User: The target is a DUF4258 domain-containing protein from Chloroflexota.

Target sequence: MSSGEADYTAAVISSHASVEMARRRVSEAAVRAVLANPGRRELVRTGRVVLTSLGEPGPSGRAYVLRVFVDADRSPMVVVTVYRSSKIGKYWSKP

Starting nanobody, numbered sequentially along the chain: DVQLQASGGGSVQAGGSLRLSCVASQNIDDDWLLGWYRQVPGSQRERVALIYGEIIQYAGSVEGRFTISRDNAKNSIYLQMNNLKPEDSAVYYCRASKDGNYWGQGTQVTVSS

Folding the sequences together gives this model.
């Protein structure tokens, strides 16, 4: 799954995103995996995208999505926040 | 406890095709997260493709060339691999996750120049 033009692997993780990652138990490795190979890319607003991927299951094996928000109009690009959700259809369904 | 049996690997020339199969020992349904991963000796296992219900996700390096599919009636997961390249050479593992994580034993794919 390639979004085409942007290389999100160069994005830096903001202090705010790091705090949210700790709170939501999202590892830096998981975020970097999404940046390297996003399942889905959507424009949230001008200059900000959300990258959504199926997450690596934890010990429970339960499926979830990881959503990584990136300010793509900054240099370097910045991961501004992240979250995870087991409500996969909410974030991945098509019309 | 779920057992997974992978098969279909082999040696092919670059540009060739292979179809991998993985059979589960009990019923799998749309609530299972299913996938294929691959590993080259000395490297970490990398995700190749995932399927969850109708949602499918591929690694960028294989998109457009590989197709994951499932047949719930046969408790099977497939990976159709087309236009194979030498860098696709690896041991391929299937995975099934719902209440626990279960892995197949692996099947070797070798692609020659």
């Amino acid at each position: 799954m390639s979004s085409g033009e942007a290389d999100y692997t160069a994005a830096v993780i903001s202090s705010h995103a790091s705090v949210e990652m700790a709170r939501r138990r999202v590892s830096e490795a998981a975020v970097r995996a999404v940046l390297a190979n996003p399942g889905r890319r959507e424009l949230v607003r001008t200059g900000r995208v959300v990258l959504t991927s199926l997450g690596e299951p934890g010990p429970s094996g339960r499926a979830y999505v990881l959503r990584v928000f990136v300010d793509a109009d900054r240099s370097p690009m910045v991961v501004v926040t992240v979250y995870r959700s087991s409500k996969i259809g909410k974030y991945w369904s098509k019309p | 406890d779920v057992q997974l049996q992978a098969s279909g690997g082999g040696s092919v020339q670059a540009g060739g095709s292979l179809r991998l199969s993985c059979v589960a020992s009990q019923n799998i349904d749309d609530d299972w997260l299913l996938g294929w991963y691959r590993q080259v000796p000395g490297s970490q296992r990398e995700r190749v493709a995932l399927i969850y219900g109708e949602i499918i996700q591929y690694a960028g390096s294989v998109e457009g060339r590989f197709t994951i599919s499932r047949d719930n009636a046969k408790n099977s997961i497939y990976l159709q691999m087309n236009n194979l390249k030498p860098e696709d050479s690896a041991v391929y593992y299937c995975r099934a996750s719902k209440d626990g994580n279960y892995w197949g034993q692996g099947t070797q794919v070798t692609v020659s120049s």

Model: Every structure and binding outcome here is predicted from a modeled interface, not measured.

User: How does Leu50→Tyr + Gln57→Phe + Tyr58→Phe in the binder's CDR2 fare?

Model: Predicted affinity is essentially unchanged, so the start remains the working design. Tyr50 adds a hydrogen bond to the backbone of target Leu54, while Phe57 gives one up there and Phe58 loses the backbone bond to target Asn37. Gains and losses may offset each other.

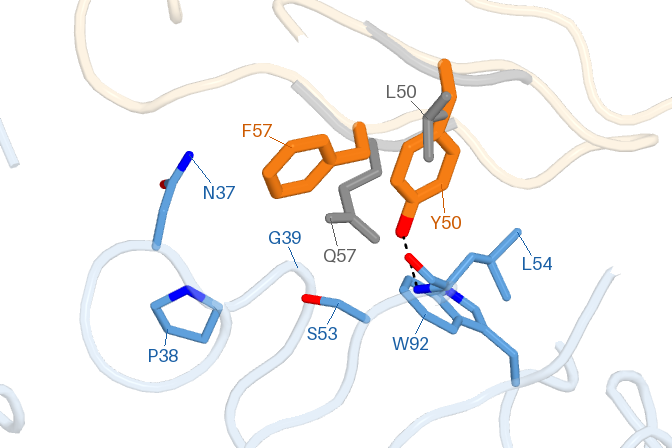
Gln57→Phe and Leu50→Tyr near target Asn37, Ser53 and Leu54, with old side chains gray, new ones orange and target residues blue. Throughout, dashed lines are the polar contacts of just the one model drawn; the text follows the consensus of the predictions, so the two can differ.

User: What about Ile55→Ala, also in CDR2?

Model: Predicted affinity rises, and this becomes the working design. Alanine still rests against target Leu54 and Trp92, and binder Gln57 gains hydrogen bonds to target Ser53 and the Asn37 backbone, although binder Tyr52 leaves target Leu54. The smaller side chain may let CDR2 settle more comfortably.

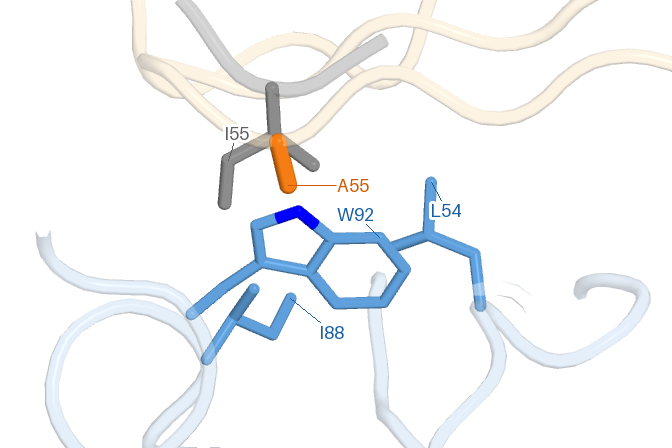
Ile55→Ala beside target Leu54, Ile88 and Trp92.

User: And Gln57→Phe by itself?

Model: Predicted affinity falls sharply. Glutamine hydrogen-bonds to target Ser53 and the backbones of Asn37 and Leu54, whereas phenylalanine, lacking polar groups, only grazes Ser53 and Leu54. The earlier combination tolerates this replacement, perhaps because Tyr50 compensates or because Gln57 has less to lose in the starting design.

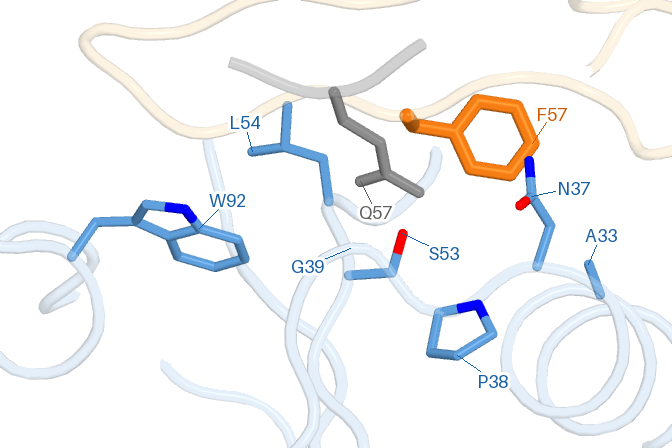
Gln57→Phe with target Asn37, Gly39, Ser53, Leu54 and Trp92.

User: What does Ser97→Leu do in CDR3?

Model: It scores far below the working design. Serine lies against target Pro57 and Gly61, and with leucine the binder cannot be placed reliably. The space beside this target loop is probably too tight for a bulky side chain.

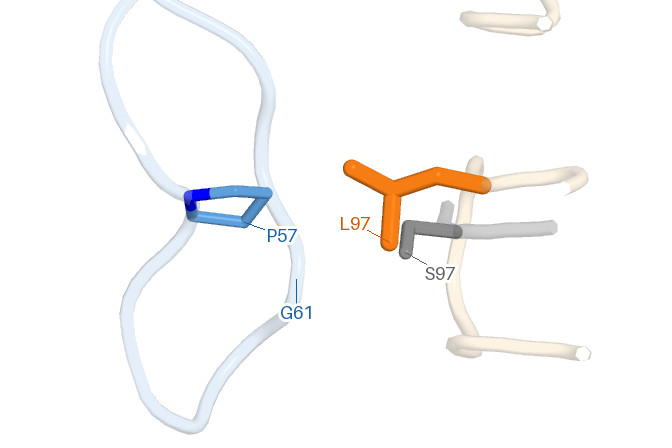
Ser97→Leu beside target Pro57 and Gly61.

User: How about Leu33→Phe in CDR1?

Model: It scores about level, so Leu33 stays. Phenylalanine keeps leucine's contacts with target Pro57 and Ala63 and also reaches Leu54, while binder Arg95 gains a hydrogen bond to the target Pro57 backbone. The ring appears to fit, but the added contacts bring no clear benefit.

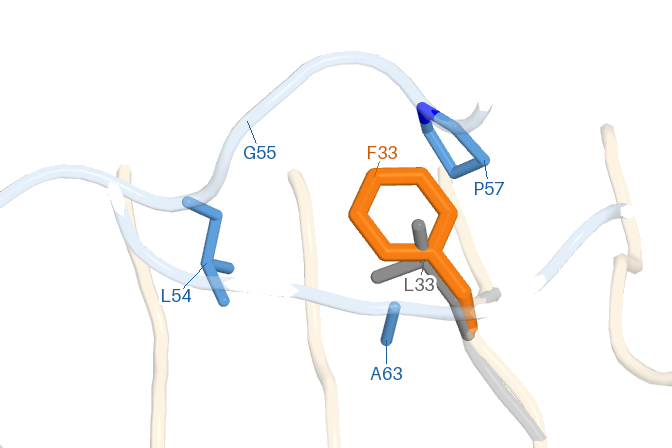
Leu33→Phe among target Leu54, Pro57 and Ala63.

User: What happens with Tyr52→Ile in CDR2?

Model: The calculation favors it, and Ile52 joins Ala55 in the working design. Tyrosine touches target Ala63 and Ile88; isoleucine keeps Ile88 and trades Ala63 for Leu54. Binder framework residue Arg47 also gains a hydrogen bond to the target Gly55 backbone. A compact aliphatic group plausibly suits this hydrophobic patch better than a phenol ring.

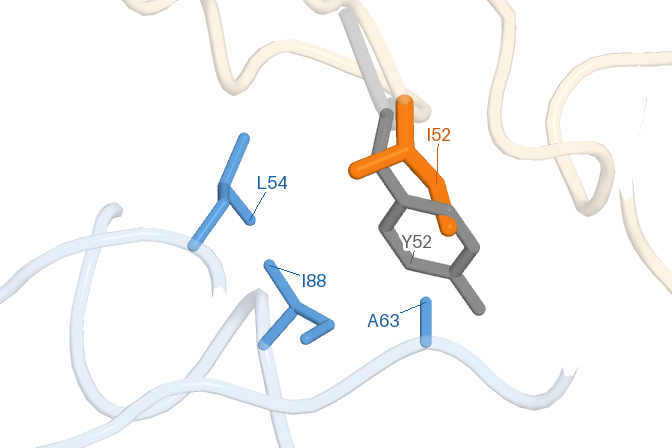
Tyr52→Ile with target Leu54, Ala63 and Ile88.

User: And Ile52→Val + Ile56→Phe + Lys98→Gln, spanning CDR2 and CDR3?

Model: Predicted affinity falls, so none is kept. Val52 still meets target Leu54 and Ile88, and binder positions 56 and 98 remain peripheral, but binder Arg47 loses its bond to target Gly55. That loss may contribute, though no single replacement can be blamed.

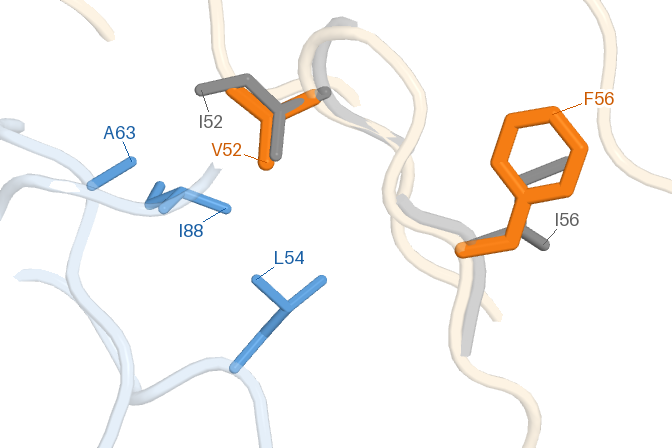
Ile52→Val and Ile56→Phe with target Leu54, Ala63 and Ile88.

User: What about Lys98→Arg alone?

Model: Predicted affinity holds steady, and lysine stays. Both positively charged side chains merely brush target Ser60, Gly61 and Arg62, so the swap alters little.

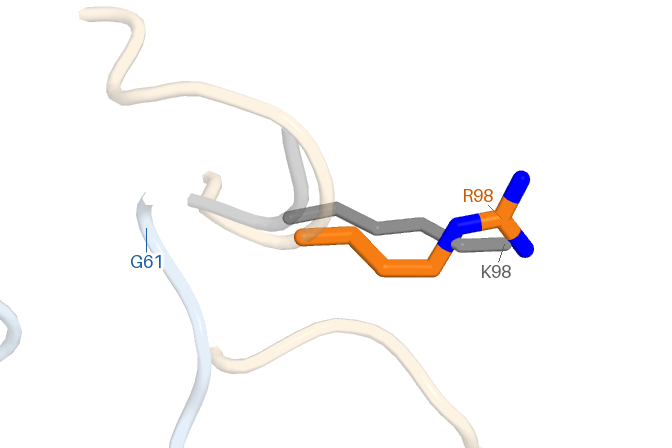
Lys98→Arg near target Gly61.

User: How does Gly100→Ser in CDR3 compare?

Model: It roughly ties with the working design and is not adopted. Either residue hydrogen-bonds to target Ser60 backbone to backbone, an interaction that needs no particular side chain.

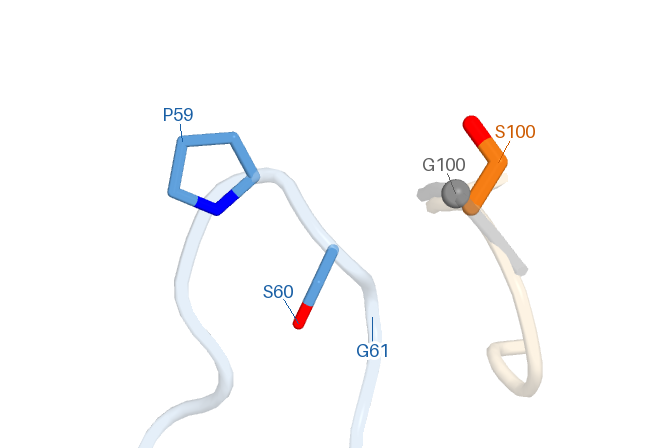
Gly100→Ser beside target Pro59, Ser60 and Gly61.

User: What does Ser97→Lys give?

Model: The calculation strongly disfavors it. Serine sits against target Gly61, but the lysine design has no dependable binding arrangement. Since uncharged leucine also fares badly, size is a likelier cause than charge alone.

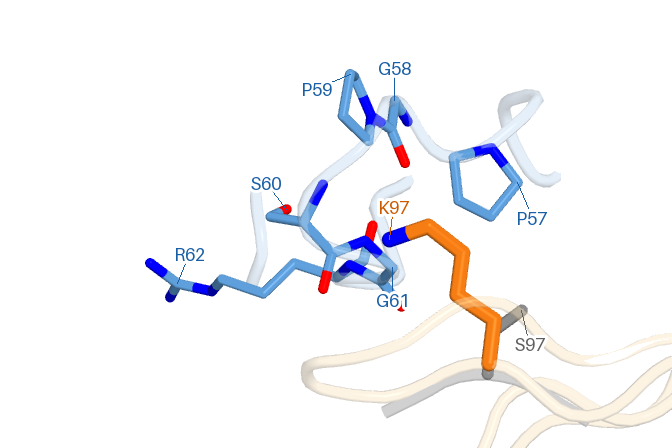
Ser97→Lys laid onto the working design's pose, beside the target loop from Pro57 to Arg62.

User: And Gly100→Thr?

Model: Predicted affinity hardly moves, so glycine remains. The backbone bond to target Ser60 persists, suggesting room here even for a small branched side chain.

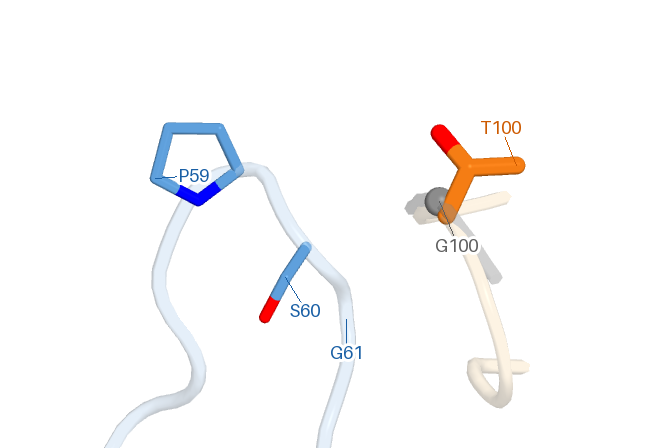
Gly100→Thr beside target Pro59, Ser60 and Gly61.

User: What about Leu33→Tyr + Arg95→Gln + Ser97→Phe, across CDR1 and CDR3?

Model: This design scores far below the working design. The original residues touch target Pro57, Gly61 and Ala63, with binder Arg95 forming a salt bridge to target Glu56; afterward, the binder's placement is uncertain. Lost charge and crowding at binder position 97 are both plausible causes, but this design cannot separate them.

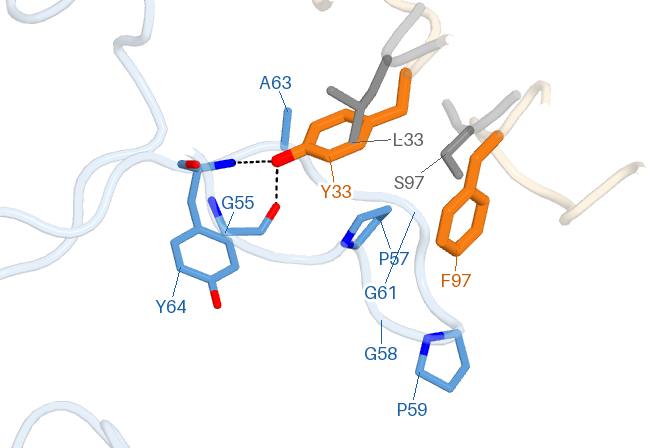
Leu33→Tyr and Ser97→Phe with target Pro57, Gly61 and Ala63.

User: How does Ser97→Tyr do on its own?

Model: Predicted affinity falls steeply. Serine's contact with target Gly61 gives way to a complex too uncertain to interpret. Aliphatic, charged and aromatic replacements all behave alike here, which points to a lack of space.

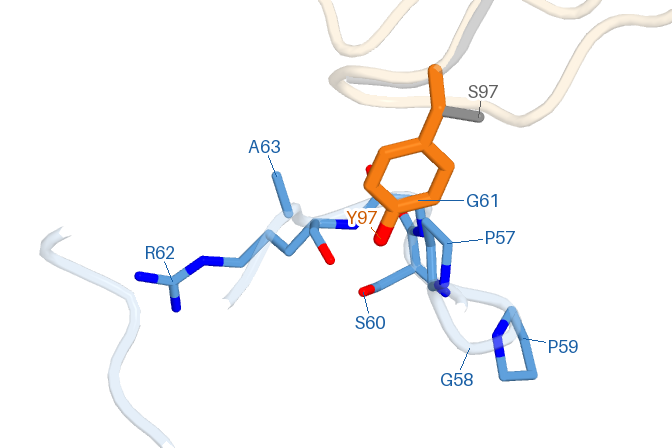
Ser97→Tyr laid onto the working design's pose, along target Pro57 to Ala63.

User: And Arg95→Met in CDR3?

Model: It is heavily disfavored by the calculation. Arginine pairs with target Glu56 and leans on Pro57, while methionine makes no lasting contact, and binder Asn101 loses its bond to the target Pro59 backbone. Methionine is long but neutral, so the positive, hydrogen-bonding tip seems to be what matters.

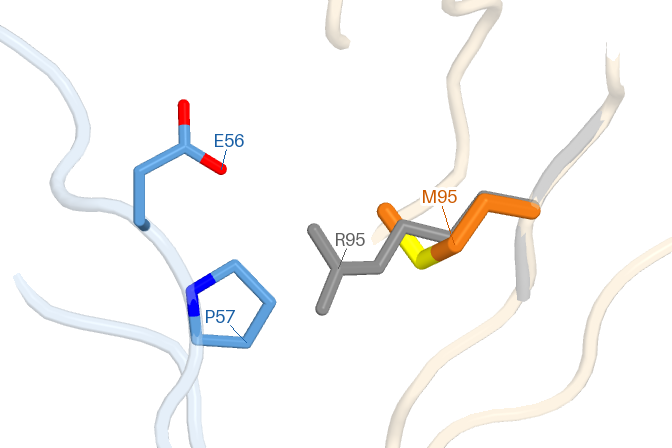
Arg95→Met beside target Glu56 and Pro57.

User: What does Glu54→Asp do in the binder's CDR2?

Model: The calculation has no real preference, and glutamate stays. Glutamate has no stable target partner, and the shorter aspartate, with the same charge, only skims target Trp92.

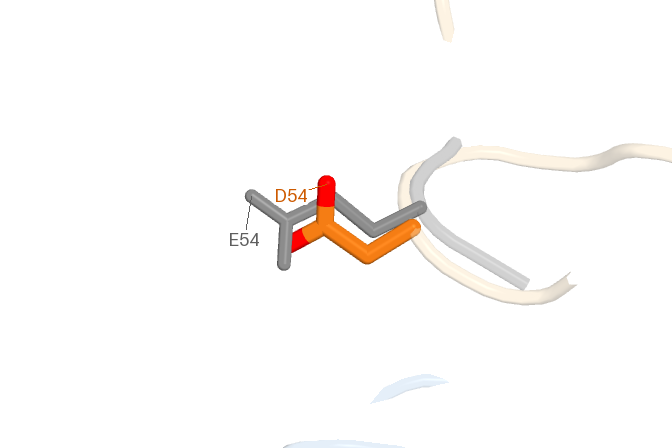
Glu54→Asp, with no target residue close enough to be drawn.

User: How about Asn101→Tyr in CDR3?

Model: It scores below the working design. Asparagine hydrogen-bonds to the target backbone at Gly58 and Pro59. Tyrosine bonds to Pro57 and Gly58 instead and lies along that loop, while binder Ser97 gains a bond to target Gly61 and binder Asp99 a salt bridge to target Arg62. These richer contacts do not explain the drop.

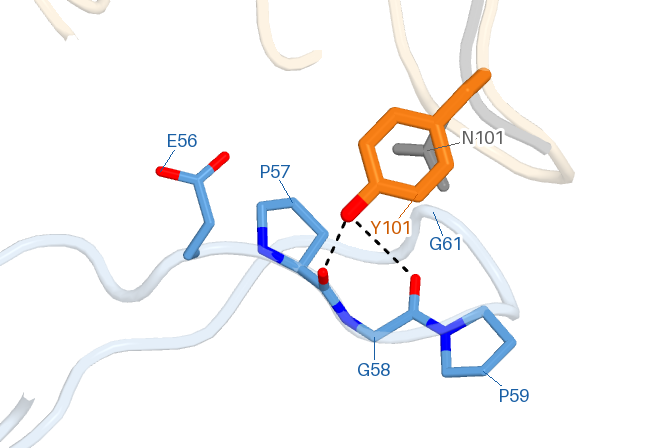
Asn101→Tyr with target Pro57, Gly58, Pro59 and Gly61.

User: And Glu54→Leu + Lys98→Arg + Asp99→Arg, in CDR2 and CDR3?

Model: Predicted affinity rises, and all three enter the working design. The new leucine lightly touches target Trp92, Ser93 and Pro95, and binder Ala55 regains contact with target Leu54. The arginines, like their predecessors, only graze the target loop around Ser60. Removing negative charge or adding hydrophobic surface may help, but the contacts do not settle it. Lys98→Arg is neutral alone, and neither of the others is tested separately.

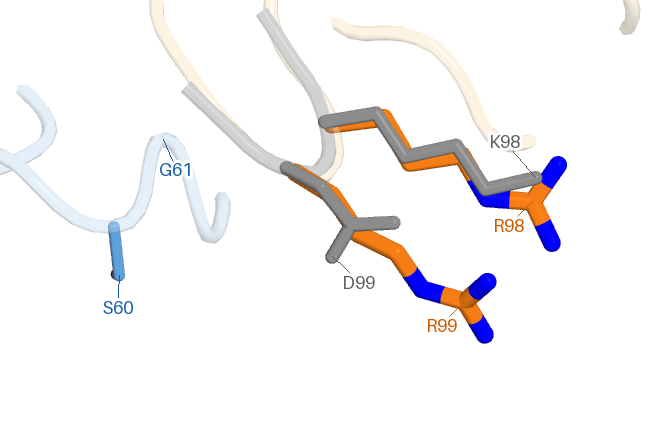
Lys98→Arg and Asp99→Arg near target Ser60 and Gly61.

User: Which design is best overall?

Model: The one carrying Tyr52→Ile + Glu54→Leu + Ile55→Ala + Lys98→Arg + Asp99→Arg. It scores far above the start, with a confidently predicted interface.

Final sequence: DVQLQASGGGSVQAGGSLRLSCVASQNIDDDWLLGWYRQVPGSQRERVALIIGLAIQYAGSVEGRFTISRDNAKNSIYLQMNNLKPEDSAVYYCRASRRGNYWGQGTQVTVSS

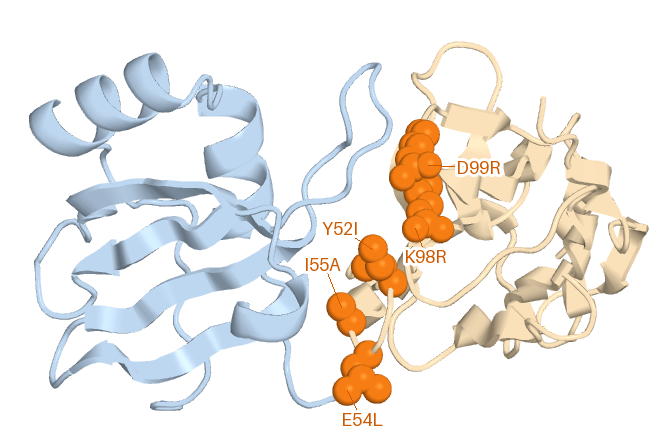
The whole final complex, with the target pale blue, the binder pale orange and side chains that differ from the start as orange spheres.

User: What does this target want from a binder?

Model: The predictions favor polar anchors around a small hydrophobic patch. Target Glu56 takes salt bridges from binder Arg47 and Arg95 and a hydrogen bond from binder Tyr37, though of these only Arg95 is varied. The amides of binder Gln57 and Asn101 suit the target's exposed backbone. Against target Leu54, Ile88 and Trp92, modest nonpolar side chains do well: binder Leu50, Ile52 and Ala55.

Elsewhere on the binder, position 33 accepts leucine or phenylalanine, and position 100 keeps its backbone bond as glycine, serine or threonine. At the rim, binder Leu54, Arg98 and Arg99 are favored as a set. The predictions argue for keeping Ser97 small, and against neutralizing Arg95 or swapping Gln57 or Asn101 alone for an aromatic ring.